# A nanobody against the helical face of a plasmid stabilization protein

A tyrosine projects from one helix of this target, a plasmid stabilization protein from unclassified Betaproteobacteria, offering both an aromatic ring and a hydroxyl group. It belongs to a site formed by two helices and an adjoining strand. The binder is a 122-residue nanobody. All structures and changes in binding described here come from computation, not experiment.

Target sequence: MQIVYRRAAEGEFYEAAVRYEDRSLGLGRRFIAEVDASLQRALEHPAIYAELYRGIRGVSVRGFPYTVYFRAERDRLVVMAVFHDKRDPKVWQGRA

Starting nanobody: QVQLQESGGGLVQAGGSLRLSCAKSGRTFIIVIMGWFRQAPGKEREFVAAINWYKGGTNYADSVKGRFTILRDKGMNTAYLQMNSLEPEDTAVYYCAATTNFALSPGDYDFWGQGTQVTVSS

Backbone model:
């Protein structure tokens, strides 16, 4: 099973990583690593993550106030959004 | 894992040009920097060029400035090295590399291709 990013999700993920790196050297790289680790856990057992909206599930990013929203498809895990926990959920729901 | 595949190497006469490609495939992590390195026989691997995948900022080794250009096409998931005014000293195996590090410096790349041979004859 592969991980695939929607363009909007990839863009906001990179932008968040840049902001963390600007705050502290190496923090953006750590954020990237933690998002990847969260997705690897979801890839192994996607169904254990609760369905939140129209097939979209969420996994929290350890150590960061972010959630990765994904849809499990037959042969891939599609990343729909990489959102700060305080952000309006209607925005990623509109990507369903 | 991220996989990198170089292509476009070959034999060219001095003063000629080549364009190398590096296709990025497989499970997609966010890659921040793409780079090119080269290694001539009996020598250490050396930095050639790097580009920030998203912002497009670049860095070049002094030995190639003005002659080589690194480019990327995000839609094609491909980085390029345009090599002009080639000299015999440019003969080497050229490697594509990628990293999640944010620095355009020549250190610490996480992923490497298998390399493509460039031979510049007199």
């Amino acid at each position: 099973m592969q991980i695939v990013y929607r363009r909007a999700a990839e863009g906001e993920f990179y932008e968040a990583a840049v902001r963390y790196e600007d705050r502290s050297l190496g923090l953006g790289r750590r954020f990237i690593a933690e998002v990847d680790a969260s997705l690897q856990r979801a890839l192994e057992h996607p169904a254990i993550y609760a369905e939140l909206y129209r097939g979209i599930r969420g996994v929290s990013v350890r150590g960061f106030p972010y959630t990765v929203y994904f849809r499990a498809e037959r042969d891939r895990l599609v990343v729909m959004a990489v959102f700060h926990d305080k952000r309006d959920p209607k925005v990623w729901q509109g990507r369903a | 894992q991220v996989q990198l595949q170089e292509s476009g190497g070959g034999l060219v006469q001095a003063g000629g040009s080549l364009r190398l490609s590096c296709a990025k495939s497989g499970r997609t992590f966010i890659i921040v920097i793409m780079g090119w390195f080269r290694q001539a026989p009996g020598k250490e691997r050396e930095f050639v060029a790097a580009i920030n995948w998203y912002k497009g900022g670049t860095n070049y080794a002094d030995s190639v400035k003005g002659r080589f250009t690194i480019l990327r096409d995000k839609g094609m998931n491909t980085a390029y090295l345009q090599m002009n005014s080639l000299e015999p000293e440019d003969t080497a195996v050229y490697y594509c590399a990628a990293t999640t590090n944010f620095a355009l410096s020549p250190g610490d790349y996480d992923f490497w291709g298998q390399g493509t041979q460039v031979t510049v004859s007199s």

Residues are numbered sequentially along each chain, without an antibody numbering scheme. Swaps are always in the nanobody, and each mutant is built from and compared with the parent sequence, the best design so far.

At the start, CDR1 reaches the target's Ile3, Glu10, Phe13 and Asp36. CDR2 gathers around that tyrosine, Tyr14, and also meets Glu10. CDR3 spans both helices and forms a salt bridge with the target's Arg29.

## CDR3 across the two helices

The CDR3 swap N101Q is predicted to weaken binding. Asn101 only grazes the target's Arg29, whereas glutamine, one methylene longer, rests against it. The added contact does not explain the loss.

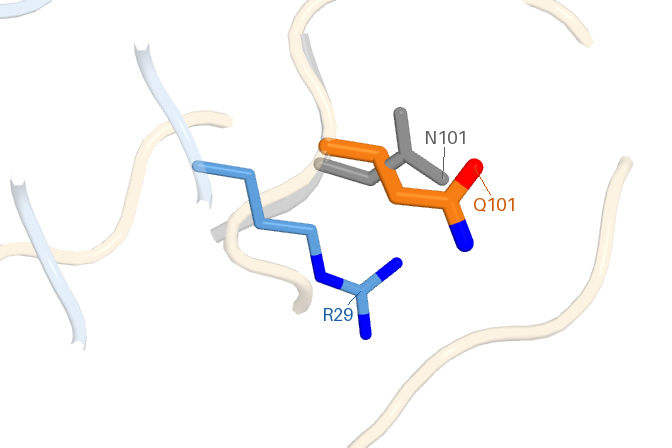
N101Q beside the target's Arg29, with the old side chain in gray, the new one in orange and target residues in blue. Each close-up shows one of several predicted models, with close polar atoms joined by dashes; only those that persist from model to model count as bonds in the text.

Next door, F102D is computed to be strongly unfavorable. The Phe102 ring lies across the target's Ala17, Val18, Glu21, Gly28 and Ile32, and with aspartate no reliable complex emerges. A small carboxylate probably covers this mostly nonpolar patch poorly, and it would bring negative charge near Glu21.

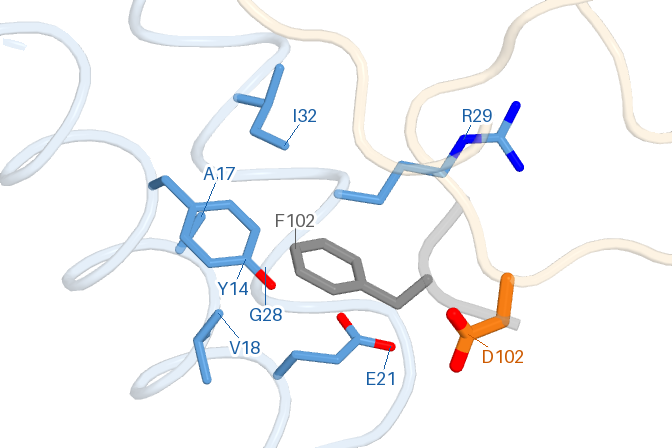
F102D, laid onto the parent's pose, among target residues including Ala17, Val18, Glu21 and Ile32.

A mutant combining R27Y in CDR1 with F102R comes out far behind in the prediction. In the parent, Arg27 leans on the target's Ile3, while the mutant has no dependable placement. Arginine may be too polar for the Phe102 patch, although the two swaps cannot be separated.

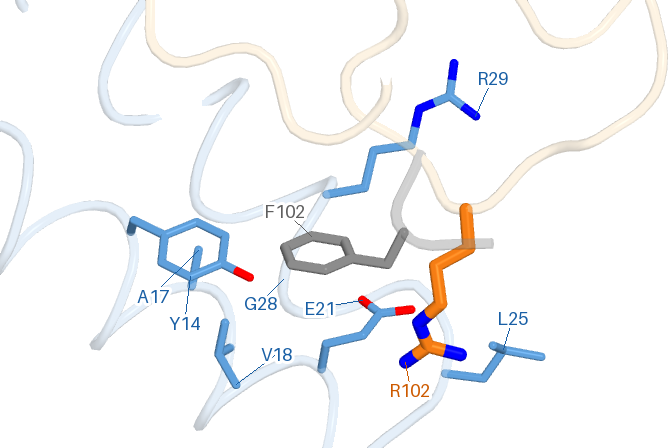
F102R, laid onto the parent's pose, near the target's Ala17, Val18, Glu21 and Gly28.

## CDR1 along the strand and first helix

Together, the CDR1 swaps T28S and I30L are predicted to strengthen binding. Thr28 only brushes the target's Ile3 and Tyr5, whereas serine settles against Ile3 and makes a backbone hydrogen bond with Tyr5. Ile30 touches the target's Glu10 and Phe13; leucine instead meets Phe13, Tyr14 and Ile32, plausibly a better match for a hydrocarbon side chain. The binder's Asn101 also closes against Arg29. Either swap could be responsible, and both enter the parent sequence.

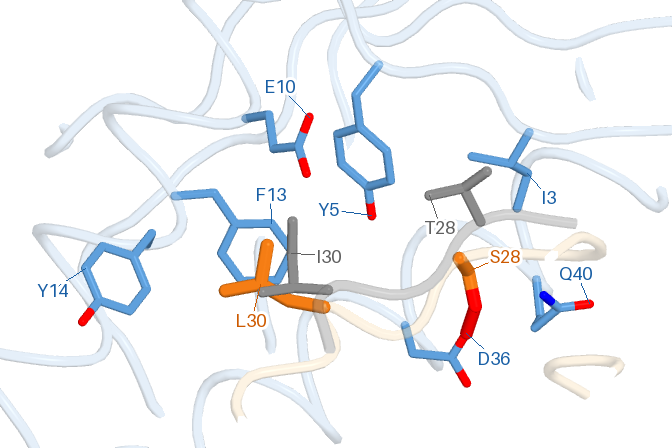
T28S and I30L with target residues including Ile3, Tyr5, Glu10, Phe13 and Tyr14.

## Around the target's Glu10 and Arg29

With Y54F in CDR2 and D110N in CDR3, the predicted effect is strongly negative. Phenylalanine lacks the hydroxyl that Tyr54 offers to the target's Glu10, and asparagine lacks the charge that pairs Asp110 with the target's Arg29. The docking becomes uncertain, and this mutant alone cannot show which loss matters.

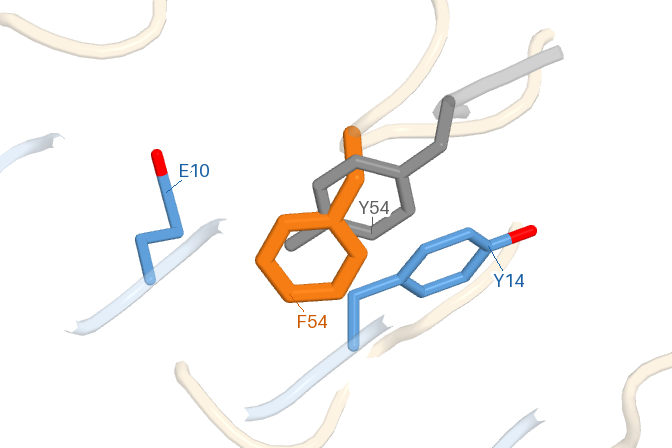
Y54F beside the target's Glu10 and Tyr14.

The CDR3 pair N101D and D110H is predicted to bind worse. Asp101 replaces the asparagine's hydrogen bond to the target's Arg29 with a salt bridge, while His110 gives up the original bridge and hardly reaches the arginine. The relocated negative charge sits close to the target's Glu21, so repulsion may offset its attraction.

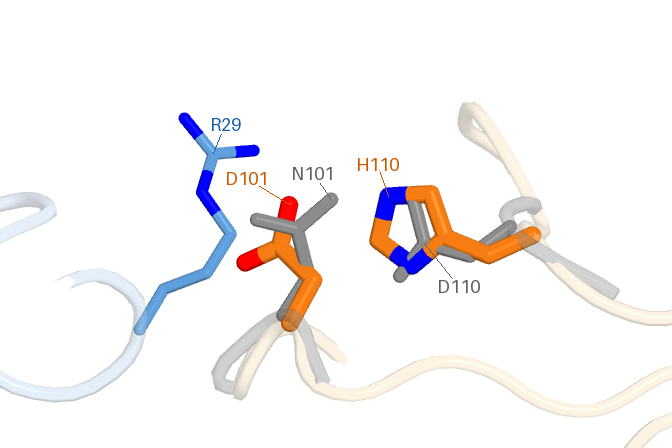
N101D and D110H around the target's Arg29.

## The nonpolar surface under CDR1 and CDR3

Combining L30Y with F102I is computed to be unfavorable. Tyr30 keeps the target's Ile32 but trades Phe13 and Tyr14 for Asp36, and Ile102 covers the old phenylalanine patch except for Ile32. The nanobody shifts, losing the hydrogen bond from its Tyr54 to Glu10 and the contact from its Thr100 to Ile32. New contacts, including a salt bridge from the binder's Lys74 to Glu10, apparently do not compensate.

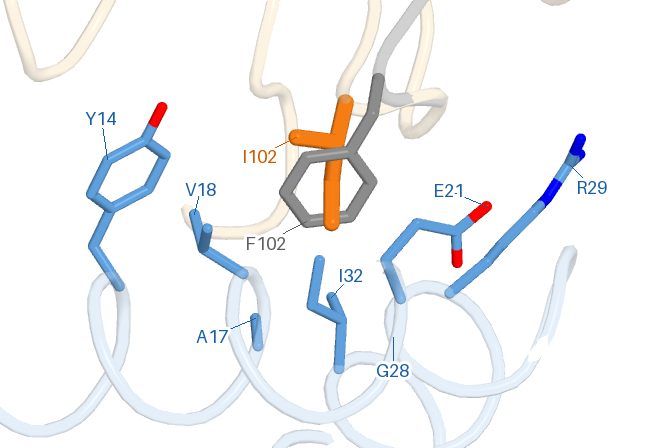
F102I among target residues including Ala17, Val18, Glu21, Gly28 and Ile32.

The mutant carrying V32Y in CDR1 and F102Y is predicted to bind far worse, and its position on the target is unresolved. The binder's Val32 only skims the target's Tyr14 and Ile32, so a large ring there might crowd the interface. Alternatively, the extra hydroxyl at position 102 may fit poorly against the helices.

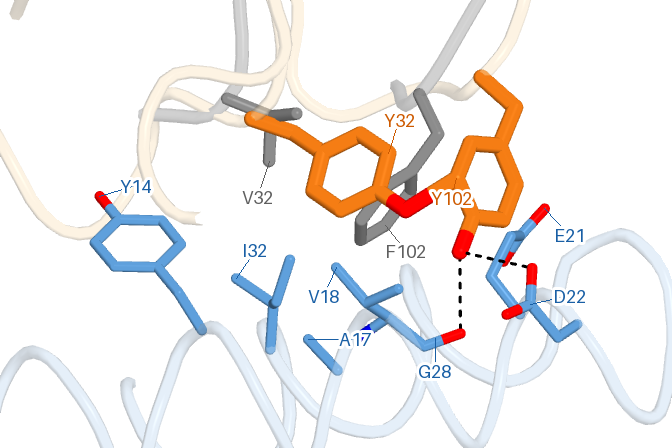
V32Y and F102Y near target residues including Tyr14, Val18, Glu21 and Ile32.

F102V with D110F, both in CDR3, falls far behind in the prediction. Valine offers much less surface than the Phe102 ring, and phenylalanine at 110 cannot form a salt bridge with the target's Arg29. Either change could explain why no trustworthy complex is found.

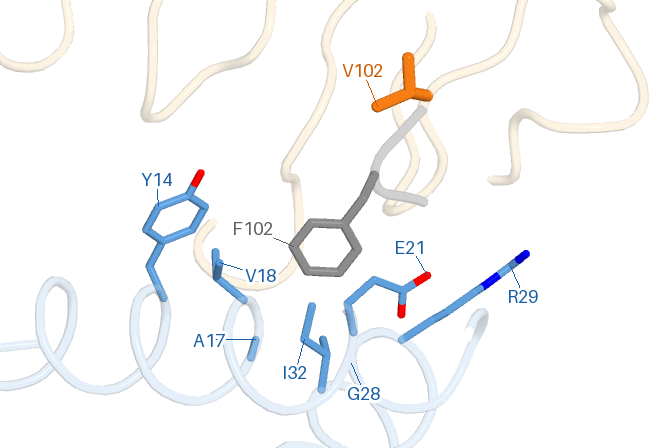
F102V, laid onto the parent's pose, near the target's Ala17, Val18, Glu21 and Ile32.

Pairing L30V in CDR1 with T100E in CDR3 is predicted to weaken binding greatly. In the parent, Thr100 hydrogen-bonds to the target's Arg29 and touches its Ile32. The mutant has no well-defined fit, perhaps because glutamate puts a charge against that isoleucine, or because valine is too short to reach all of leucine's partners.

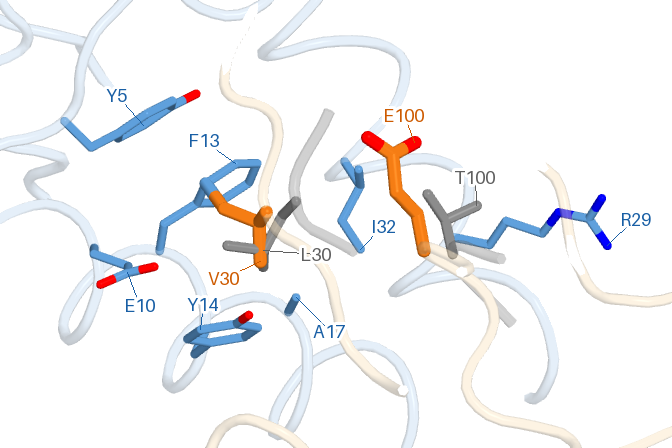
L30V and T100E with target residues including Phe13, Tyr14, Arg29 and Ile32.

## CDR1 between the target's Tyr5 and Asp36

For S28N in CDR1 with P106S in CDR3, the predicted effect is positive. Asn28 lies against the target's Tyr5, replacing serine's Ile3 contact and backbone hydrogen bond. Position 106 has no lasting target contact before or after, and the binder's Asn101 loosens against Arg29. These contacts give no clear reason for the gain, though removing proline could alter the loop's shape. Both swaps are carried forward.

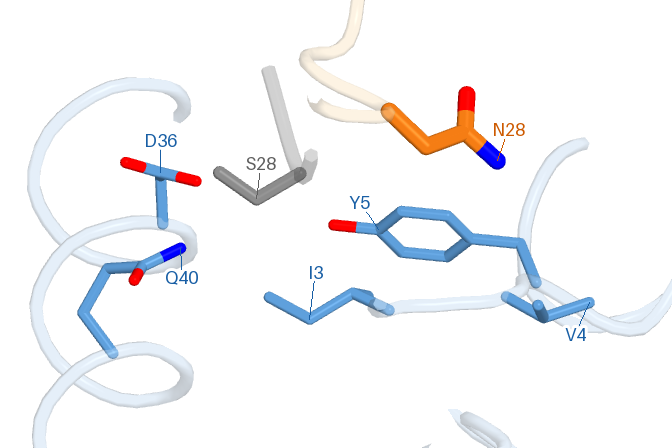
S28N with the target's Ile3, Val4, Tyr5, Asp36 and Gln40.

Two CDR1 swaps, G26L and L30G, are computed to be highly unfavorable. Leu26 makes fuller contact with the target's Gln2 than glycine does, but Gly30 has no side chain to fill the space among the target's Phe13, Tyr14 and Ile32. The binder's Arg27 loses the Asp36 salt bridge and Gln40 contact it has in the parent, and Asn28 leaves Tyr5. Polar links gained by the binder's Asn52 and Lys74 seem poor compensation for a disturbed CDR1.

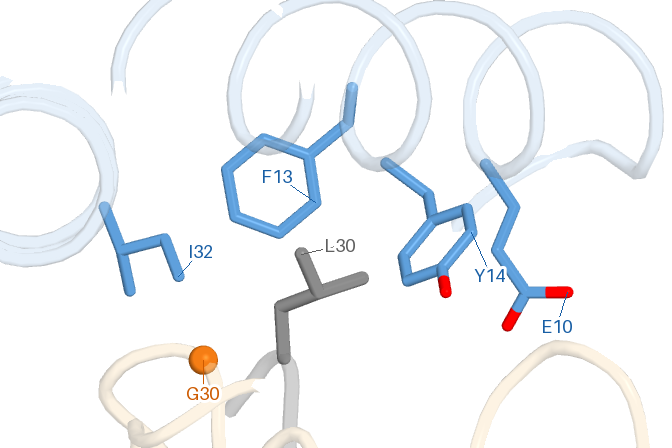
L30G facing the target's Glu10, Phe13, Tyr14 and Ile32.

L30M together with Y54F leaves predicted binding about the same, and the parent sequence is retained. Flexible, nonpolar methionine meets the same three target residues as leucine. Phe54 loses the hydrogen bond to the target's Glu10 but still rests against Glu10 and Tyr14. The hydroxyl thus looks dispensable here, which casts suspicion on D110N in the earlier Y54F mutant, although the parents differ.

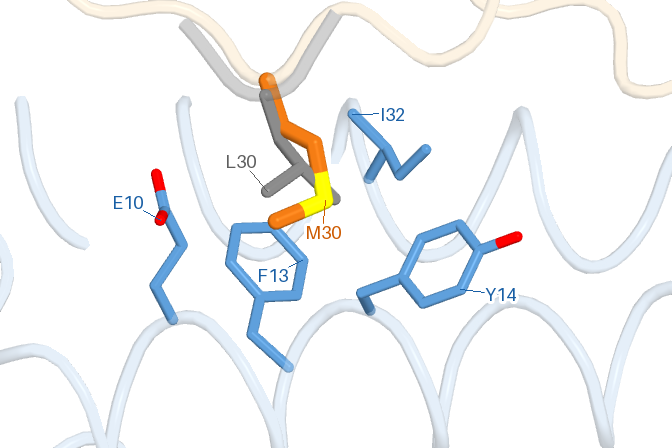
L30M among the target's Glu10, Phe13, Tyr14 and Ile32.

The combination of N28S and L30F comes out behind in the prediction. Ser28 gives up the target's Tyr5 and only grazes Ile3 and Asp36, while Phe30 keeps leucine's partners and adds Tyr5. The binder's Arg27 gains a contact with the target's Leu43 but loses its salt bridge to Asp36. The larger ring may displace the loop, though the serine could also contribute.

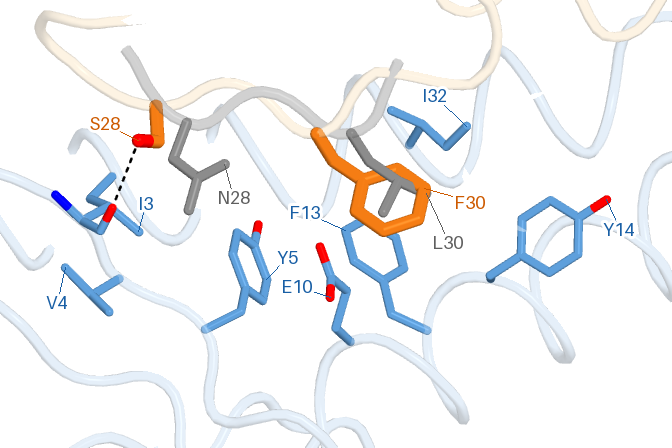
N28S and L30F with target residues including Ile3, Tyr5, Phe13, Tyr14 and Ile32.

With L30D and V32I in CDR1, the nanobody is predicted to bind much worse, and no convincing arrangement is obtained. Isoleucine adds just one carbon to the binder's lightly engaged Val32. Aspartate is the likelier cause, since it would put a charge against the target's Phe13, Tyr14 and Ile32, not far from Glu10.

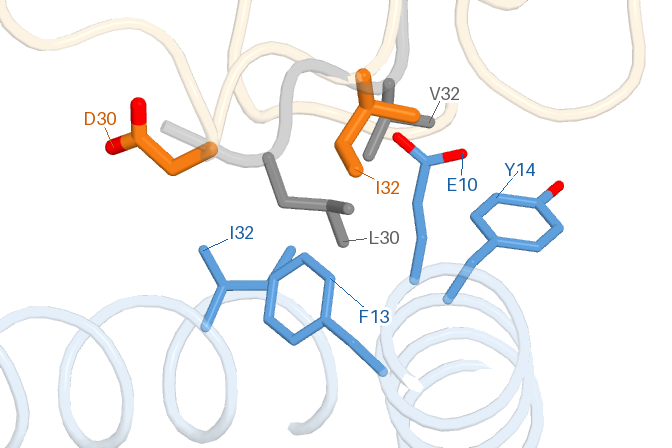
L30D and V32I near the target's Glu10, Phe13, Tyr14 and Ile32.

The single CDR1 swap F29H is predicted to weaken binding sharply. Phe29 lies against the target's Asp36; histidine hydrogen-bonds to it and also touches Tyr5. However, the binder's Leu30 moves from Phe13 and Tyr14 to Asp36, and Asn28 loses Tyr5. The binder's Asn52 and Lys74 gain polar links to Tyr14 and Glu10, but the smaller, more polar ring appears to cost CDR1 its nonpolar fit.

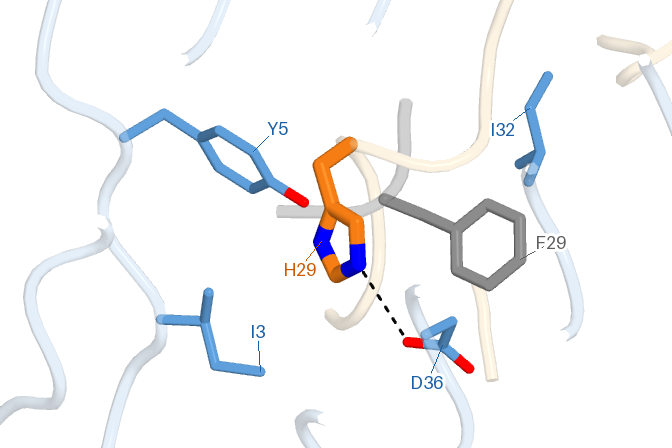
F29H with the target's Ile3, Tyr5, Ile32 and Asp36.

## CDR3 at the second helix

On its own, the CDR3 swap T100I is computed to be favorable. Isoleucine gives up threonine's hydrogen bond to the target's Arg29 and lies against both Arg29 and Ile32, while the binder's Asn101 gains a hydrogen bond and close contact with the arginine. The hydrocarbon stem of arginine can serve as a nonpolar surface, so isoleucine probably covers this spot better while its neighbor handles the polar tip. The swap joins the parent sequence.

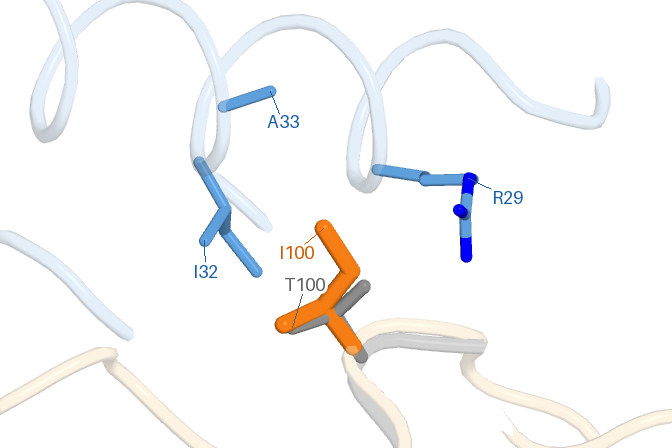
T100I beside the target's Arg29, Ile32 and Ala33.

## What this target wants from a binder

The best design overall differs from the start by T28N, I30L, T100I and P106S. It is predicted to bind far better, with a confidently modelled interface.

Final nanobody: QVQLQESGGGLVQAGGSLRLSCAKSGRNFLIVIMGWFRQAPGKEREFVAAINWYKGGTNYADSVKGRFTILRDKGMNTAYLQMNSLEPEDTAVYYCAATINFALSSGDYDFWGQGTQVTVSS

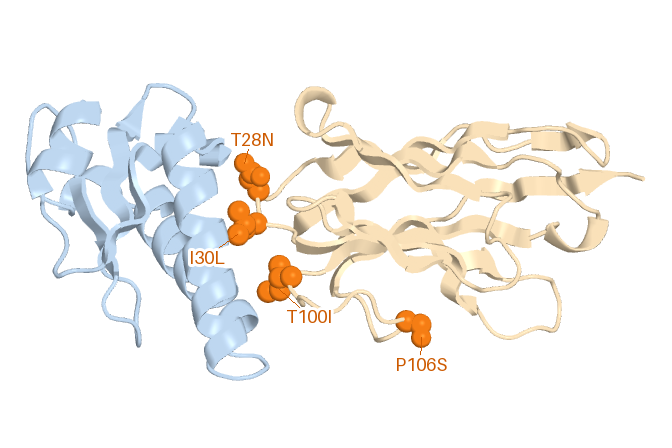
The whole final complex, with the target in pale blue, the nanobody in pale orange and side chains that differ from the start as orange spheres.

The predictions favor a nonpolar center carried by four binder positions. Phe102 covers the target's Ala17, Val18, Glu21, Gly28 and Ile32, and every mutant that replaces it falls behind, although only aspartate is tested alone. Position 30 suits leucine, or apparently methionine, against the target's Phe13, Tyr14 and Ile32. Position 29 prefers phenylalanine to histidine, and position 100 prefers isoleucine to threonine.

Around that center, the favored design pairs its Asp110 and Asn101 with the target's Arg29, its Arg27 with Asp36, and its Asn28 with the strand at Ile3 and Tyr5. An aromatic ring at binder position 54 lies against Glu10 and Tyr14, and its hydroxyl seems optional.

The predictions argue against charge at binder position 102 and against lengthening Asn101 to glutamine. On the less certain evidence of paired swaps, they also disfavor removing the charge at 110, placing acids at 30 or 100, and using small or aromatic residues at 30. An added hydrogen bond or salt bridge appears to be a poor trade when it disturbs the nonpolar center.